# Designing a minibinder for a glyoxalase-like domain-containing protein

Target sequence: MTSTPVHWKLVVDAHDPHAQADFWAAALGYEVEDHSALIAKLLDLGVIPSEILLDHHGRRAWRDAAAVRHPDDPYDAESGAGLGRRLLFNRVPPSEKKTGKNRLHIDLHGPAGQRDTEVERLRALGAGTQRHVAEQGGEWVVMTDPEGNEFCVH

Starting binder: DDDEKIKKIIELLSEFIFLLFKKNSKSDEEAREQRKELDELLDDDDDDEDNDEFKYLKRQFRSILRLFDFDVD

Modelled complex:
Amino acid sequence: MTSTPVHWKLVVDAHDPHAQADFWAAALGYEVEDHSALIAKLLDLGVIPSEILLDHHGRRAWRDAAAVRHPDDPYDAESGAGLGRRLLFNRVPPSEKKTGKNRLHIDLHGPAGQRDTEVERLRALGAGTQRHVAEQGGEWVVMTDPEGNEFCVH
Amino acid sequence: DDDEKIKKIIELLSEFIFLLFKKNSKSDEEAREQRKELDELLDDDDDDEDNDEFKYLKRQFRSILRLFDFDVD
Repeated sequence: MTSTPVHWKLVVDAHDPHAQADFWAAALGYEVEDHSALIAKLLDLGVIPSEILLDHHGRRAWRDAAAVRHPDDPYDAESGAGLGRRLLFNRVPPSEKKTGKNRLHIDLHGPAGQRDTEVERLRALGAGTQRHVAEQGGEWVVMTDPEGNEFCVH
Repeated sequence: DDDEKIKKIIELLSEFIFLLFKKNSKSDEEAREQRKELDELLDDDDDDEDNDEFKYLKRQFRSILRLFDFDVD
């Protein structure tokens, strides 16, 4: 008897979860999740204060969280939560600093022959270039997202 | 009393959501306790499917869990 595969999402700590969600949505071709329908219902119930909300891209959003989802994957229309491939960005205090290289990273694989074009697109979105790697078995660019999280472009 | 149960659920839901956004280890422990009490109140078989307020609250609670936390059961 085989077990059902475990669903998962990636959670990324962020100083600005909305700016990070905007960057990663553009970088990956993902959609920024729209939680405004749930937020409106919770406001009507009187269970949330306005202090935990903000306006982003013309709609209500959580002050301290944002998420992106793959456009071809199902999502829950009531909450806006992606049910497949998903990144969730959680706000951390300004005093929390990244102090070393992350032990996890995302590898981006675009169309063959378009790596340098993708690097320039990502830089225009706010990514940094950390180094170019050429080794036996491959060539890639190590980049950083706007908050310094490393990722690779192949 | 259904009215009192619904008021209690609203209070717990408000506290649960508030604790999710405080984001420290103490508030995380408290949020798990509130979630557990909400699970018990919302899974009570004595509640009728015809109670529209109860069904609405249950849906909103499940939507919050889906958004920020996976169901563990």

Every structure and outcome here is a computer prediction, and none has been measured.

## Step 1: S63A

Q: The binder's Ser63, in helix 3, lies against the target's Leu38 and Ser79. What happens when it loses its hydroxyl?

A: Predicted affinity increases, and S63A becomes the baseline for further mutations. Ala63 keeps these neighbours and adds target Glu78, which now also hydrogen-bonds with binder Gln60. A small nonpolar group probably sits more comfortably beside Leu38.

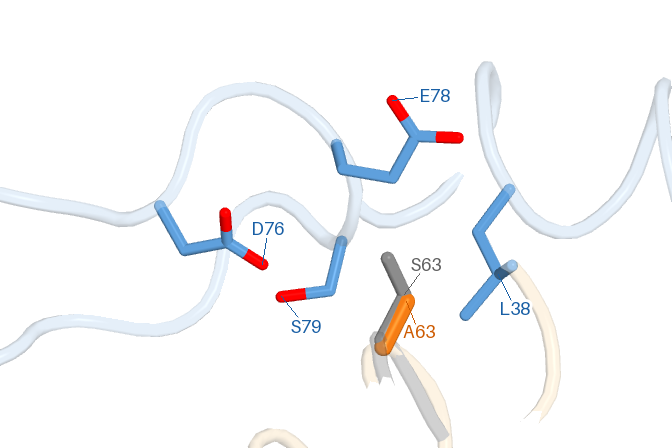
S63A near target Leu38, Glu78 and Ser79, with the old side chain gray, the new one orange and target residues blue. The close-ups each come from a single predicted structure, whose polar contacts are dashed; the text follows the consensus of the predictions, so the two can differ.

## Step 2: R59H, Q60R

Q: Binder Arg59 forms a salt bridge with target Glu78, while Gln60 hydrogen-bonds to it and touches target Lys41. How do histidine and arginine compare?

A: Predicted affinity decreases sharply, so the baseline stays. No reliable complex emerges. Histidine is short and mostly uncharged, and Arg60 would bring positive charge toward Lys41; either could be responsible.

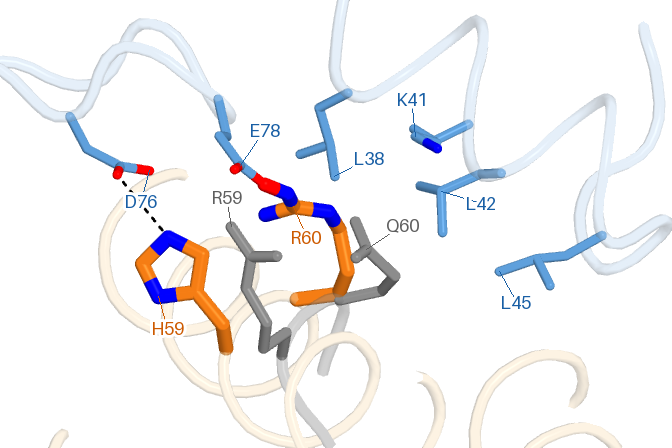
Q60R and R59H with target Leu38, Lys41 and Glu78.

## Step 3: S14L, L57P, L67F, F68L

Q: Binder Ser14 hydrogen-bonds to the backbone of target Val47, and Leu57 touches target Leu45. Leu67 meets the target's His35, Trp62 and Ser79, and Phe68 also rests on Trp62. What if all four change?

A: The variant underperforms badly in silico and is dropped. Its placement on the target is uncertain. Proline is a plausible culprit because it disrupts helices, though the other mutations may contribute.

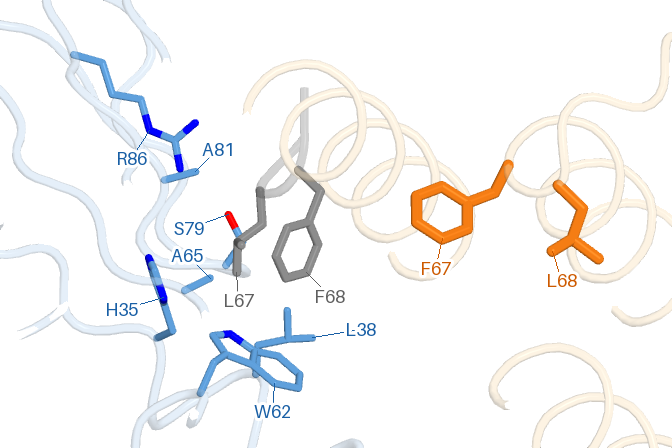
L67F and F68L, overlaid on the baseline's pose, with target His35, Trp62 and Ser79.

## Step 4: F21M, Q60L, I64V, L67I

Q: Binder Phe21 touches the target's Ile52, Trp62 and Asp64, Gln60 its Lys41 and Glu78, Ile64 its Leu42, and Leu67 the patch around Trp62. What does this set of nonpolar replacements do?

A: It is predicted to strengthen binding, and all four mutations carry forward. Leu60 gives up the hydrogen bond but reaches target Leu38, while Met21 retains only Ile52. Val64 and Ile67 preserve the old contacts, including a backbone hydrogen bond from position 67 to target Arg86. Covering Leu38 may help, but no mutation is tested alone.

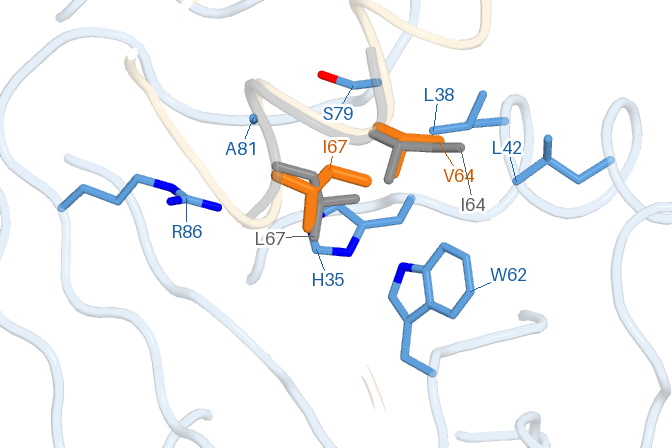
L67I and I64V with target His35, Leu38, Leu42 and Trp62.

## Step 5: K23R, R59S, R66K, I67F

Q: Binder Lys23 hydrogen-bonds to target Asn90, Arg59 and Arg66 pair with target Glu78 and Asp76, and Ile67 sits by target Trp62 and Arg86. How does replacing them turn out?

A: Predicted affinity decreases, and the baseline holds. Arg23 and Lys66 keep their partners, but Ser59 reduces a salt bridge to a hydrogen bond. Phe67 reaches target Leu38 while losing Ser79 and the bond to Arg86. Binder Leu60 and Ala63 leave Leu38, suggesting that the ring crowds them out.

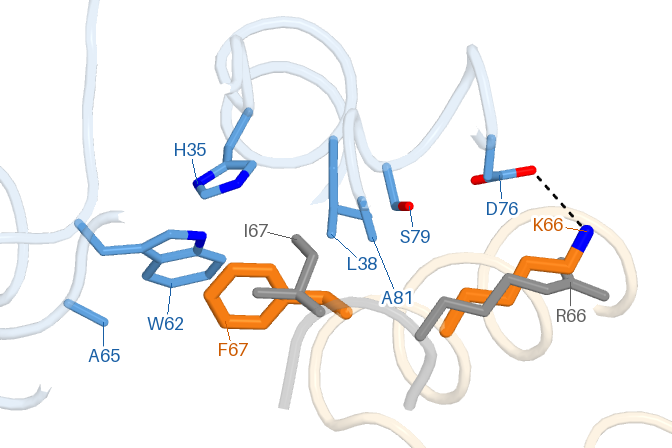
I67F and R66K with target His35, Leu38, Trp62 and Asp76.

## Step 6: I10V, M21R, R59Y, L60F

Q: Binder Ile10 grazes target Val47, Met21 touches Ile52, Arg59 pairs with Glu78, and Leu60 covers Leu38 and Lys41. What follows from changing these together?

A: The set is predicted to weaken binding greatly and is discarded. With no dependable pose, the reasons are guesses: Tyr59 cannot form the salt bridge, Phe60 may be too bulky, and Arg21 would put charge beside a hydrophobic surface.

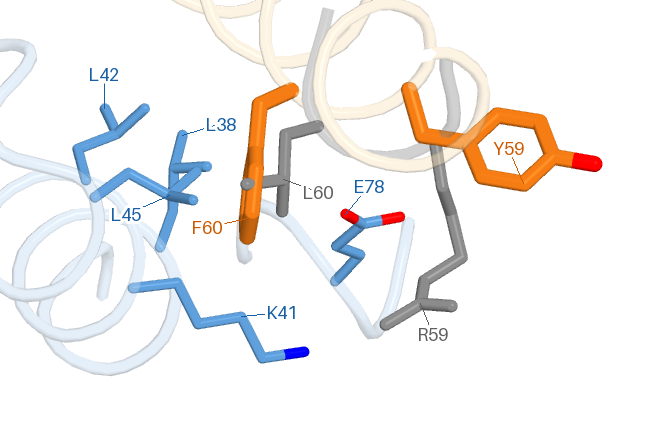
L60F and R59Y with target Leu38, Lys41, Leu45 and Glu78.

## Step 7: F18I, R66L

Q: Binder Phe18 rests on target Pro49, and Arg66 forms a salt bridge with target Asp76. How do aliphatic side chains fare here?

A: The pair outperforms the baseline in silico and is kept. Ile18 still touches Pro49, and Leu66 touches Asp76 without the charge pairing. Binder Ile17 gains target Trp62, and Leu60 takes over target Leu42 from Val64. The salt bridge appears dispensable, and the gain may come from repacking.

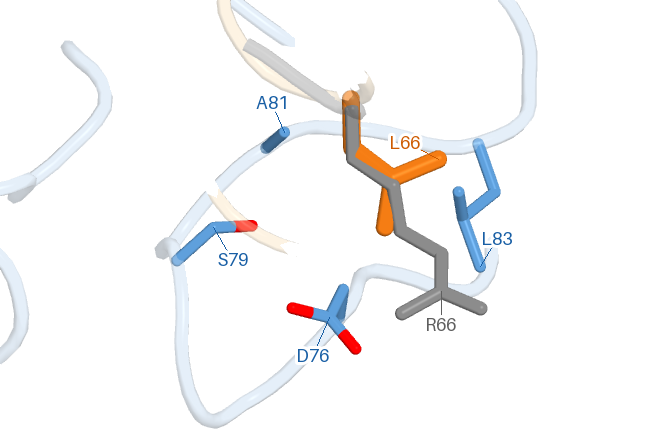
R66L with target Asp76, Ser79, Ala81 and Leu83.

## Step 8: D46E

Q: Binder Asp46 lies in a loop with no lasting target contact. What does lengthening it do?

A: Predicted affinity is essentially unchanged, so Asp46 stays. Glu46 also makes no stable contact and carries the same charge, which probably explains the result.

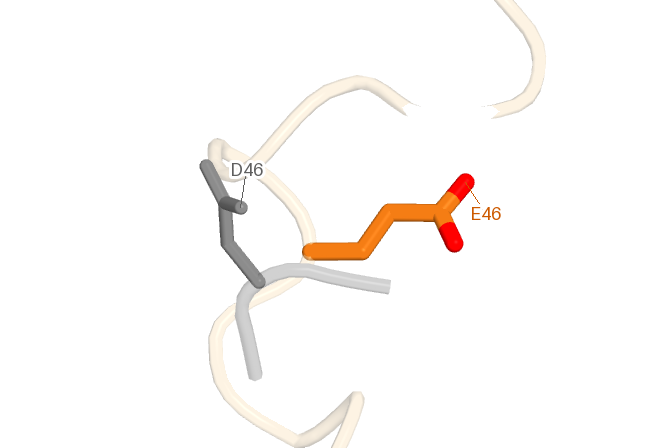
D46E, with no target residue near enough to draw.

## Step 9: L13K, I18V

Q: In helix 1, binder Leu13 leans on target Val47 and Ile18 on target Pro49. What happens with lysine and valine?

A: A large decrease in predicted affinity leaves the baseline in place. Lys13 still touches Val47, but Val18 loses Pro49. Binder Ser14 also lets go of Val47, and Ile17 of target Leu42. Helix 1 seems to shift, perhaps because a charge now borders this nonpolar patch.

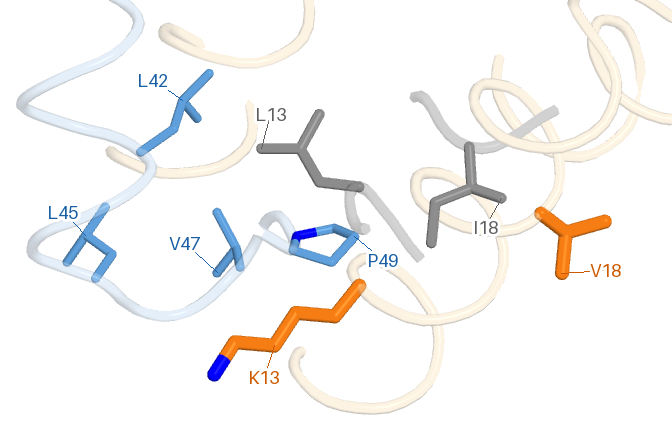
L13K and I18V with target Leu42, Val47 and Pro49.

## Step 10: L13I, D69Y

Q: Binder Leu13 touches target Val47, while Asp69 forms salt bridges with target Lys9 and Arg86 and touches Leu88. How do isoleucine and tyrosine perform?

A: They underperform in silico and are not adopted. Ile13 loses Val47, and Tyr69 only brushes Lys9. Removing the acid from between these basic target residues is a likely cost.

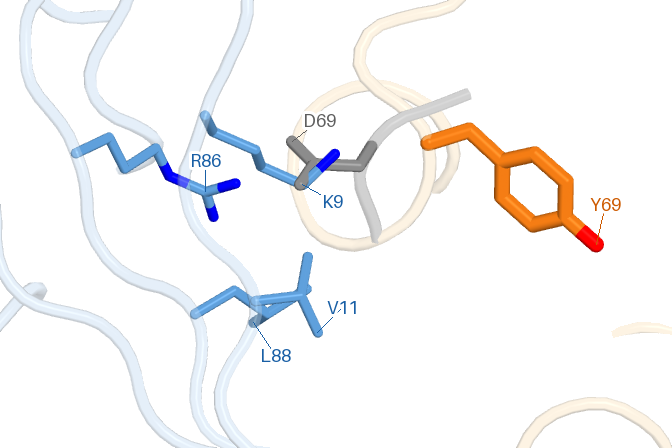
D69Y with target Lys9, Arg86 and Leu88.

## Step 11: S14Q, I17N, M21L, D69F

Q: Binder Ser14 bonds to target Val47, Ile17 lies against Leu42, Ile48 and Trp62, Met21 touches Ile52 and Trp62, and Asp69 pairs with Lys9 and Arg86. What does mutating all four do?

A: Predicted affinity decreases steeply, and the baseline is retained. Gln14 loses the hydrogen bond, Asn17 and Leu21 both leave Trp62, and Phe69 forms no salt bridges. New backbone hydrogen bonds, from Leu21 to target Arg63 and Phe69 to Lys9, apparently cannot compensate. Polar asparagine probably suits its hydrophobic surroundings poorly.

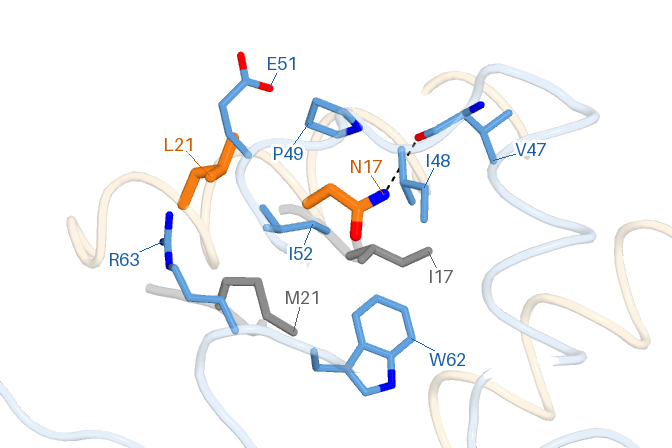
I17N and M21L with target Ile48, Ile52, Trp62 and Arg63.

## Step 12: K23G, N24K, R35Y, F68K

Q: Binder Lys23 touches target Asn90, and Phe68 rests on target Trp62 and Ala65. Asn24 and Arg35 have no regular partners. What comes of replacing them?

A: The combination is predicted to strengthen binding and becomes the baseline. Gly23 makes a backbone hydrogen bond to target Asp64. Lys24 gains a salt bridge with target Asp13 and a backbone-to-backbone hydrogen bond with Arg91. Lys68 moves to Asn90, and Tyr35 stays off the interface. Glycine's flexibility may let the loop settle into these bonds, although the mutations' effects cannot be separated.

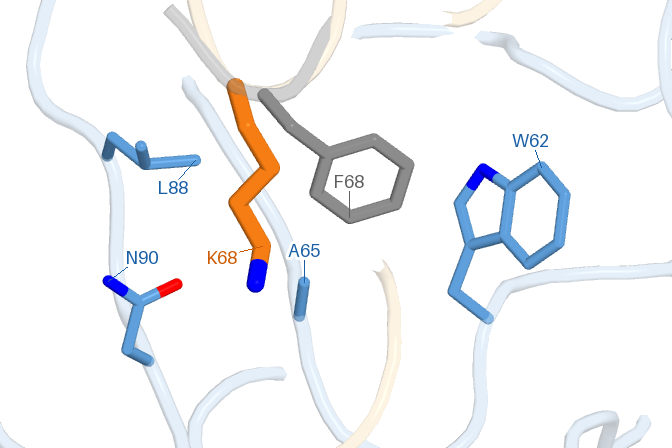
F68K with target Trp62, Ala65, Leu88 and Asn90.

## Step 13: I10K, D45V

Q: Binder Ile10 now lies against target Val47, while Asp45 makes no steady contact. What do lysine and valine bring?

A: Predicted affinity increases, and both are carried forward. Lys10 still touches Val47, Val45 remains away from the target, and binder Leu60 gains target Glu78. These contacts do not clearly explain the improvement.

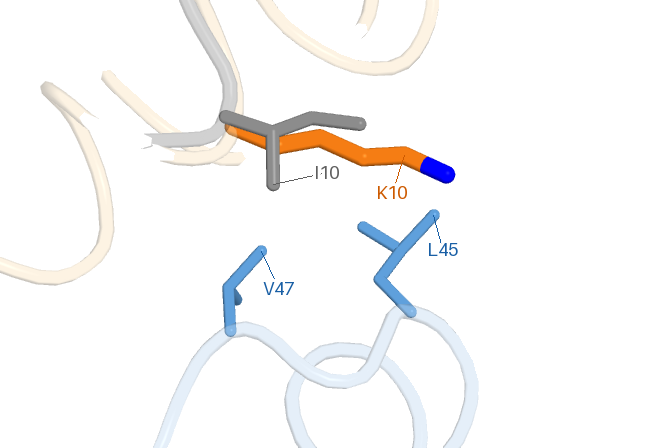
I10K with target Leu45 and Val47.

## Step 14: D28K

Q: Binder Asp28, in helix 2, has no consistent target contact. What is the effect of reversing its charge?

A: The variant roughly matches the baseline in silico, and Asp28 remains. Lys28 comes near the similarly charged target Lys9, but any repulsion seems too small to matter.

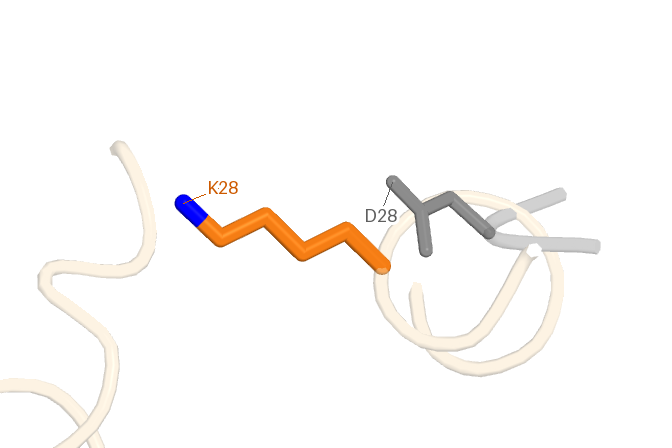
D28K, with no target residue within drawing range.

## Step 15: K24G, Y56H, L60D, K68R

Q: Binder Lys24 engages target Asp13 and Arg91, Tyr56 touches Leu45, Leu60 spans Leu38, Lys41, Leu42 and Glu78, and Lys68 touches Asn90. How does the design respond to these four mutations?

A: They are predicted to weaken binding and are set aside. Gly24 and His56 lose their contacts, and Asp60 gives up the packing while placing negative charge near Glu78. Arg68 hydrogen-bonds to Asn90, but the losses probably outweigh this.

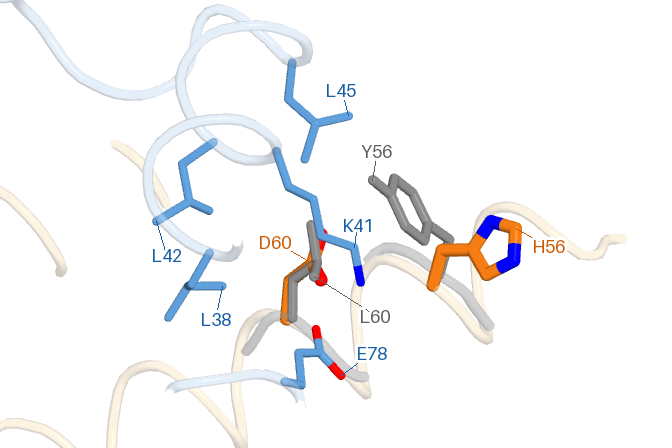
L60D and Y56H with target Leu38, Lys41, Leu45 and Glu78.

## Step 16: S14I, I18S, R59K, L60E

Q: Binder Ser14 bonds to target Val47, Ile18 touches Pro49, Arg59 pairs with Glu78, and Leu60 covers the patch around Leu38. Where do these replacements leave the design?

A: Predicted affinity holds about level, so the baseline stands. Ile14 touches Val47 without the hydrogen bond, Ser18 only skims Pro49, and Lys59 preserves the salt bridge. Despite Glu78's nearby charge, Glu60 lies against target Leu38, Lys41 and Leu45, probably because it reaches farther than aspartate. Gains and losses may cancel.

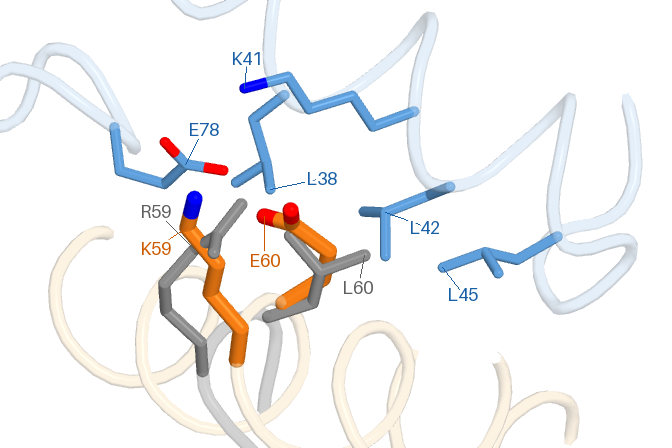
L60E and R59K with target Leu38, Lys41, Leu45 and Glu78.

## What this target wants

The best design comes from step 13, includes the mutations from steps 1, 4, 7 and 12, and far outperforms the starting binder in silico.

Final sequence: DDDEKIKKIKELLSEFIILLMKGKSKSDEEAREQYKELDELLDDVDDDEDNDEFKYLKRLFRAVLLIKDFDVD

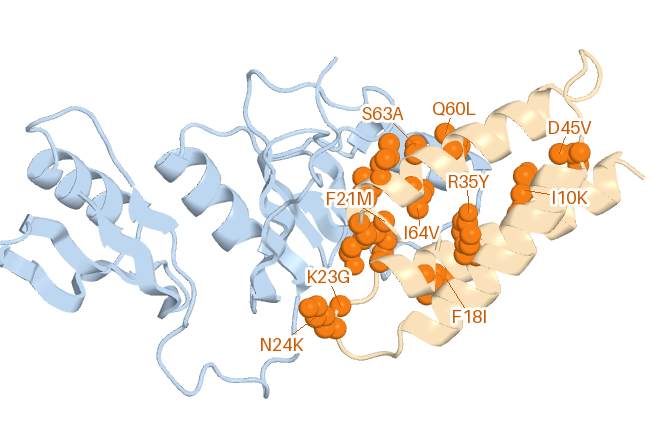
The final complex, with the target pale blue, the binder pale orange and side chains that differ from the start as orange spheres.

The predictions favor nonpolar packing from two helices. In helix 1, binder Ile17, Ile18 and Met21 cover the target's Leu42, Ile48, Pro49 and Trp62. In helix 3, Tyr56 and Leu57 meet target Leu45, while Leu60, Ala63, Val64 and Ile67 surround target Leu38. Small or medium aliphatic side chains suit those last four positions, with alanine at 63 the only gain traced to a single mutation.

Around this core, the modelled interface favors matched charges: arginine or lysine at binder position 59 for target Glu78, Lys24 for target Asp13, and Asp69 for target Lys9 and Arg86. Binder Gly23 adds a backbone hydrogen bond. The Ser14 hydrogen bond and the positive charge at 66 appear expendable.

The predictions argue against aromatic rings at binder positions 60, 67 and 69, uncharged residues at 59, arginine or aspartate at 60, lysine at 13, asparagine at 17 and proline within helix 3. Each appears only alongside other mutations, so these cautions remain inferences.